# A nanobody against an archaeal glycine cleavage H protein

The target is a probable glycine cleavage system H protein, or one domain of it, from a Candidatus Bathyarchaeota archaeon. The site is built mostly from loops, with helical residues on one side and strands on the other. All structures and binding effects here come from computer modelling, not experiment.

Target sequence: MSEKYILREGFYYIPDHTWVEVLPDGTVRVGITDYAQKMLKTVRRVRLENVGTEVSQYEPFGVIESTKATSDLIAPVSGIIKQVNERVLKQPSLVNVDPYGAGWLVIIQPTKWDEEKDELLTAEEYSQYQQ

Starting nanobody: DVQLVESGGGLVQPGGSLRLSCAYSGSTSGVTIVDWYRQAPGKERELVAGIVFPRYTGADSTNYADSVKGRFTISRDSAKNTVYLQMNSLKPEDTAVYYCNADYLGGAYYKVYWGQGTQVTVSS

Co-folded model of the target and the binder:
């Protein structure tokens, strides 16, 4: 209970435990938080929608299966999937080992950024969901 | 860009040992994973071993193909930007060109870089 969960300042978050890293070209990189991967325990399988798939904010872009649960991976913004992390599909434990680095999941080109960005949480705001 | 140079390959007898090196240079702070792959003649390239450099946690994480567990060890020397593959108890079926590969996670993009390969031949 005293364990501290790691957060990335400068990233954005949603309550569903996905993080958003805004990239210089205006796309966003997406994964799950340190808190989420700890709650899931050992991740066994990740399935992601294909490159070119359009997703809507708060709808699934994939599924994550662990020893404890199967959960939807929730899109933090609406957009088009531009890249998927093929390595995580082959080695799902990357989500546990390095959730903010090698464990990234997708890169999305946002289609409604201006209206959706204000709903994203800062690290400080999201930390209130890690009880 | 990241550049990878393999070395340490050669001819060795069954039961022998070799240590491969993968030196990575250039924009090295973005390197997150270094893998060793191998490709034997007429076969698909296969993952042999990998090492993950977590950005925000402490220890490196390693993984191995079942065919090499207990015989091969992957490690790194971060001061030298070098990843090693120690290959012990070598068998003829380990004969292949060995490639190192690096995943790079930069601010704008994700890229995968490959080395040129080094030949390992296990033969009497």

Numbering is sequential along each chain rather than by an antibody scheme. Substitutions are always in the nanobody, and each variant is made from and compared with the current lead, initially the starting design.

## The CDR2 loop

What happens with V52E in CDR2 and Y109D in CDR3?

Predicted affinity decreases sharply, and the model cannot place the variant reliably. Val52 lies against the target's Val97, while Tyr109 only grazes its Arg29. Putting a charge beside that valine may be costly, but the substitutions cannot be separated.

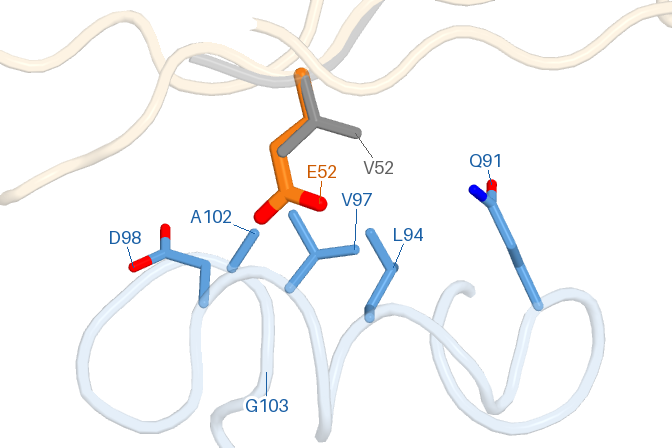
V52E laid onto the earlier design's pose near target Leu94, Val97 and Asp98, with the old side chain gray, the new one orange and target residues blue. Throughout, dashed lines are the polar contacts of just the one model drawn; only those that persist from model to model count as bonds in the text.

How does V52Y fare alongside R55K?

The predicted effect is strongly negative, with no dependable binding arrangement. Arg55 bonds to the target's Asp98 through its backbone, which lysine could also do. Crowding by tyrosine beside target Val97 is therefore a plausible, unproven cause.

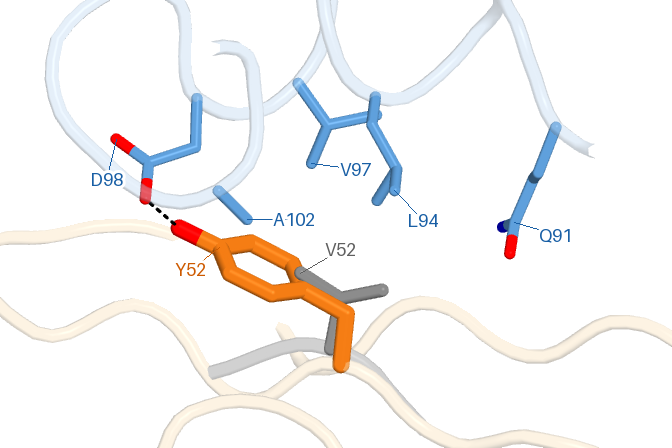
V52Y near target Leu94, Val97 and Asp98.

What about R55M with Y56E?

Predicted affinity is essentially unchanged. Met55 keeps the backbone bond to target Asp98 and adds contact with Gly101. Glu56 still touches target Ile6, loses Tyr100, and replaces packing against Arg8 with a salt bridge. Gains and losses may cancel, and the current lead stays.

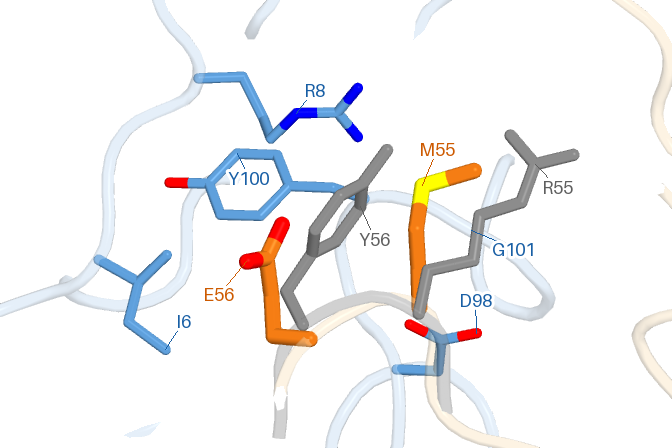
R55M and Y56E with target Ile6, Arg8, Asp98, Tyr100 and Gly101.

What does P54L do alone?

It brings a large decrease in predicted affinity and leaves the complex uncertain. Pro54 only brushes the target's Val97 and Asp98, so lost contacts explain little. Leucine may fit poorly in this particular loop setting.

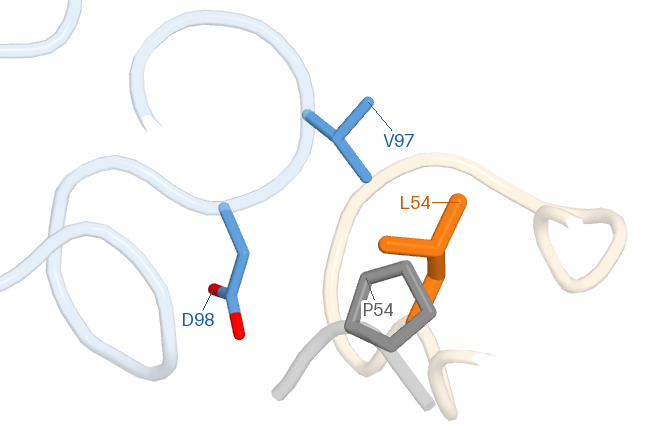
P54L beside target Val97 and Asp98.

## Across the three CDR loops

How does L105E in CDR3 turn out?

Predicted affinity decreases steeply, and no convincing complex emerges. Leu105 nestles against the target's Arg29, Gly101 and Trp104. Despite the nearby arginine, this spot appears to need nonpolar packing more than an opposite charge.

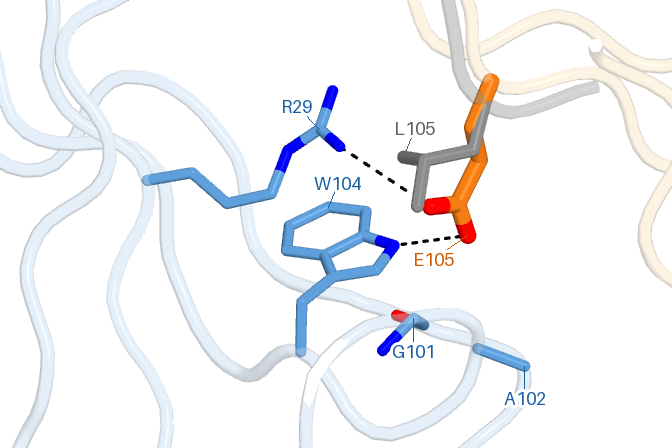
L105E near target Arg29, Gly101 and Trp104.

What follows from F53R and P54Q in CDR2?

The predicted effect is neutral. Arg53, like phenylalanine, only skims target Asp98, while Gln54 rests against Val97 and hydrogen-bonds to its backbone. The nanobody's Arg55 gains bonds to target Glu21 and Tyr100, and its Asn101 to Arg87. Perhaps the cost of shedding water offsets these polar gains. Neither substitution is kept.

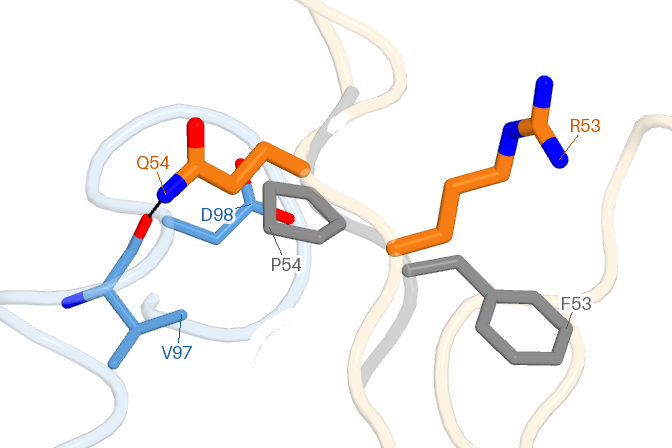
F53R and P54Q with target Val97 and Asp98.

And Y56R in the same loop?

The predicted effect is heavily negative, with no trustworthy placement. Tyr56 lies against the target's Ile6, Arg8 and Tyr100. Since glutamate was tolerated here alongside R55M, repulsion from Arg8 is a likelier explanation than loss of the ring alone.

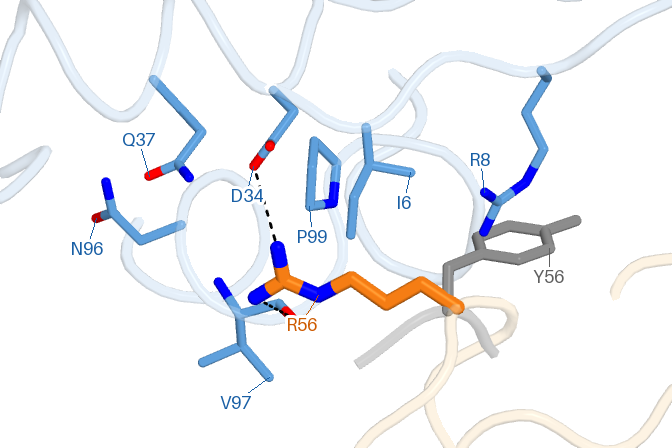
Y56R near target Ile6, Arg8 and Pro99.

What comes of T32S in CDR1?

Predicted affinity holds about level, so threonine stays. Thr32 has only a glancing contact with target Ala102, and serine makes no lasting one. The backbone bond from nanobody Gly106 to target Arg29 also disappears, at no evident cost.

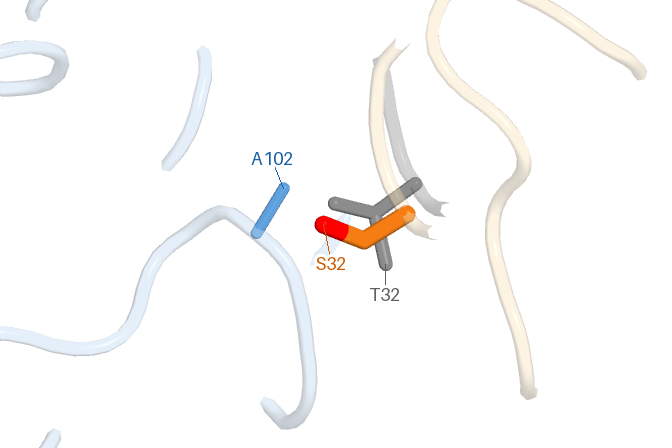
T32S beside target Ala102.

How do L105Y and G107I in CDR3 perform?

There is a large decrease in predicted affinity, and the binding mode is unresolved. The variant replaces the leucine against target Trp104 and a glycine just within reach of Leu23, Pro24 and Arg29. Either bulkier side chain could crowd the loop.

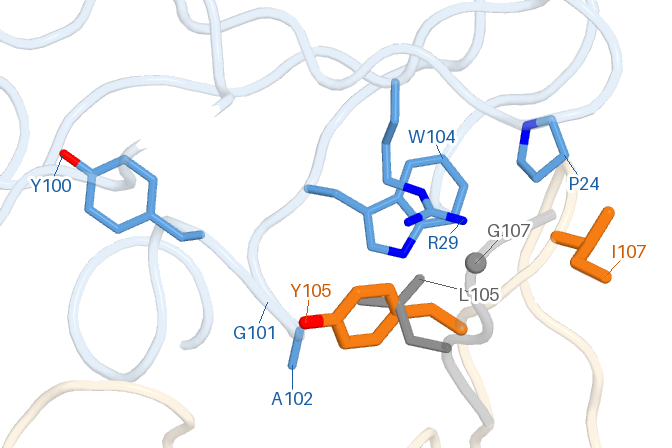
L105Y and G107I near target Pro24, Arg29, Gly101 and Trp104.

## CDR2 and its surroundings

What is the effect of G50Y?

Predicted affinity increases, and this variant becomes the current lead. Gly50 has no persistent target contact, whereas tyrosine reaches Gln91. The nanobody's framework Asn63 loses its hydrogen bond to that glutamine, so filling open space with a ring seems worth more than the bond.

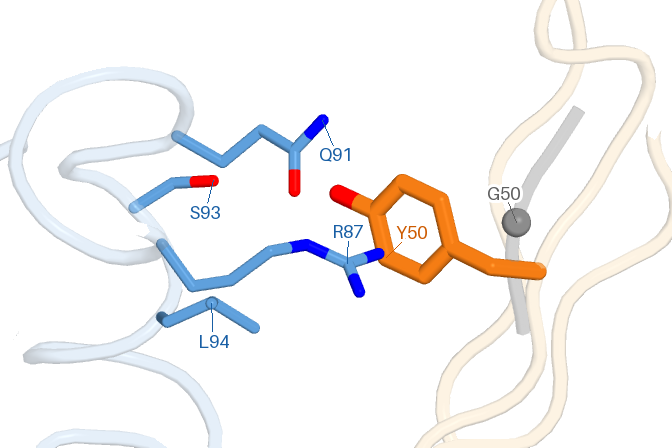
G50Y with target Arg87, Gln91, Ser93 and Leu94.

What happens when P54I and Y56F are added?

The predicted effect is positive, and both are carried forward. Ile54 settles against target Val97 and Asp98, which proline hardly reached. Phe56 keeps contact with target Tyr100 and exchanges Ile6 for Arg8. Nanobody Arg55 gains a bond to the Tyr100 backbone, while framework Ser61 leaves Val97.

Closer packing may help, though neither substitution can be credited alone. The contrast with P54L could reflect isoleucine's different branching or the changed neighbors.

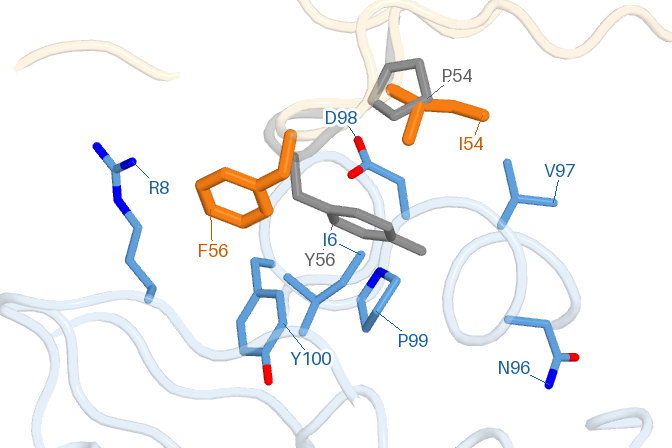
P54I and Y56F with target Arg8, Val97, Asp98 and Tyr100.

How does R55Y in CDR2 combine with Y110H in CDR3?

Predicted affinity decreases. Though close to the like-charged target Arg29, Arg55 forms a salt bridge with Glu21, bonds to Asp98 and Tyr100, and touches Gly101. Tyr55 trades these for packing against Arg8, while His110 keeps tyrosine's contact with target Trp104. The lost network is the likelier cause, although methionine was tolerated at 55 in an earlier setting.

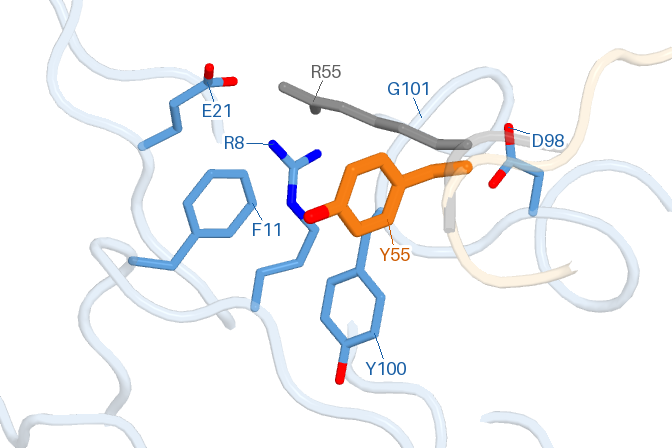
R55Y with target Arg8, Glu21, Asp98, Tyr100 and Gly101.

## The CDR3 loop

What do Y104Q and A108G bring?

An increase in predicted affinity makes this the current lead. Neither side chain at nanobody position 104 engages the target consistently. Ala108 presses against target Asp25, whereas glycine lightly touches Leu23, Asp25 and Thr27. Nanobody Tyr110 gains a backbone bond to target Gln83, suggesting that the loop settles differently, through either substitution or both.

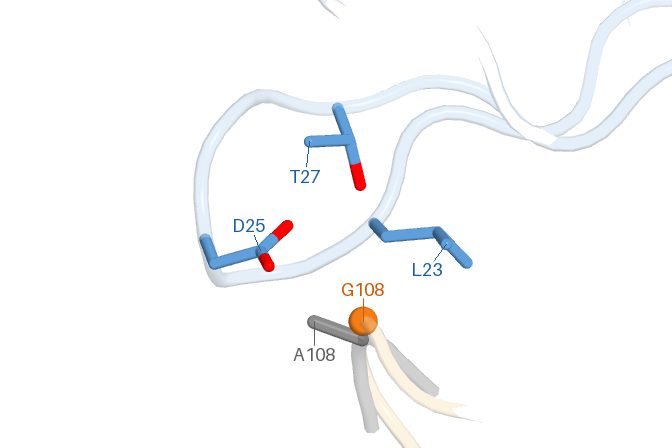
A108G beside target Leu23, Asp25 and Thr27.

What about G106S with G108P?

Predicted affinity scarcely moves, and the current lead stands. Ser106 loses the backbone bond to target Arg29, but the neighboring Gly107 takes it up. Pro108 meets target Leu23 and Asp25 and bonds through its backbone to Gln83. The loop seems able to redistribute its contacts without net gain.

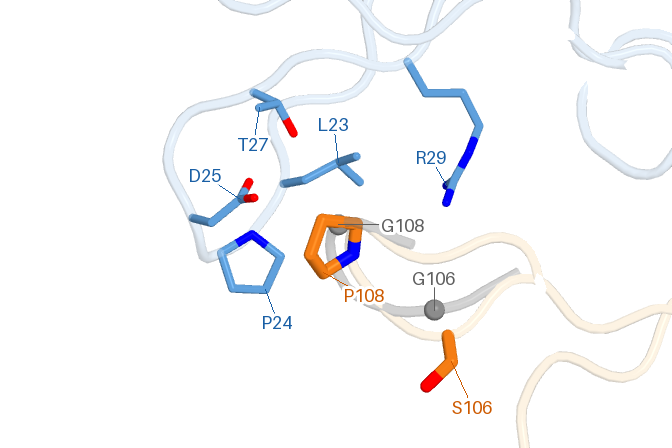
G106S and G108P with target Leu23, Asp25 and Arg29.

## CDR1 and neighboring loops

How do I33F in CDR1 and D103S in CDR3 turn out?

The predicted effect is negative. Ile33 fits against the target's Arg87, Leu94 and Ala102, but phenylalanine misses Leu94. Ser103 gives up aspartate's salt bridge to Arg87 and makes no replacement contact. Either loss could be responsible.

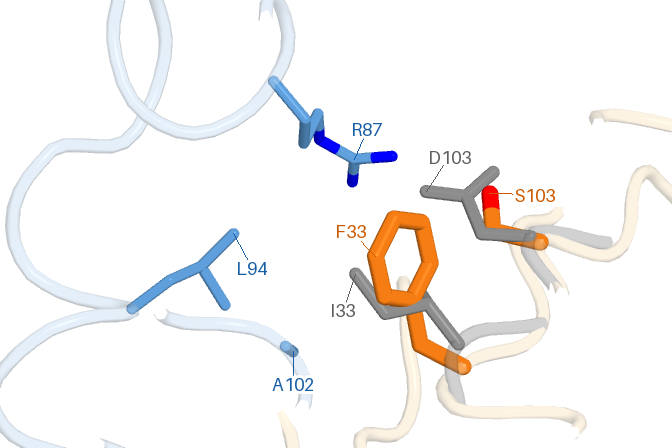
I33F and D103S with target Arg87, Leu94 and Ala102.

What results from I33P in CDR1 and F56L in CDR2?

Predicted affinity decreases greatly, and the model finds no credible arrangement. Proline may distort the loop facing target Leu94, and leucine removes the ring that lies against target Arg8, Phe11 and Tyr100. Their separate effects are unknown.

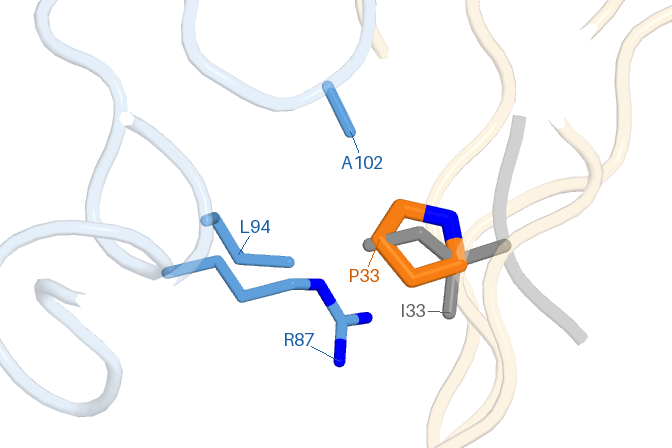
I33P near target Arg87, Leu94 and Ala102.

## What this target wants from a binder

The best design overall carries G50Y, P54I, Y56F, Y104Q and A108G. Its predicted affinity is far above that of the start, and its interface is modelled with confidence.

Final nanobody: DVQLVESGGGLVQPGGSLRLSCAYSGSTSGVTIVDWYRQAPGKERELVAYIVFIRFTGADSTNYADSVKGRFTISRDSAKNTVYLQMNSLKPEDTAVYYCNADQLGGGYYKVYWGQGTQVTVSS

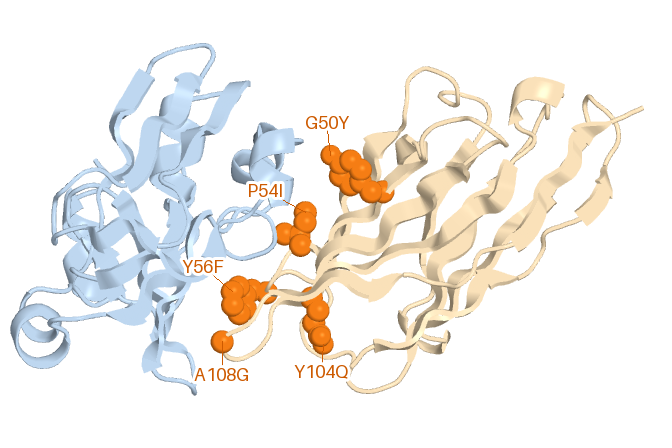
The final complex, with the target pale blue, the nanobody pale orange and side chains that differ from the start as orange spheres.

The predictions favor aliphatic nanobody side chains at the core: Ile33 against target Leu94 and Ala102, Val52 and Ile54 against Val97 and Asp98, and Leu105 against Arg29, Gly101 and Trp104. Aromatic rings suit position 56, by target Phe11 and Tyr100, and position 110, by Trp104. Tyrosine is also favored over glycine at 50, although its Gln91 contact is not evident in the final model.

Around this packing, nanobody Asp35 and Asp103 pair with target Arg87, and Arg55 with Glu21. The backbones of Arg55, Gly106 and Tyr110 bond to target Asp98, Arg29 and Gln83, respectively. Gln104 and Gly108 are favored as a pair, possibly for their effect on loop shape.

The clearest things to avoid, each predicted to be damaging alone, are glutamate at 105, arginine at 56 and leucine at 54. Paired substitutions also argue, less firmly, against charge or bulk at 52, extra bulk at 105 and 107, replacing Ile33 or Asp103, tyrosine at 55 and leucine at 56.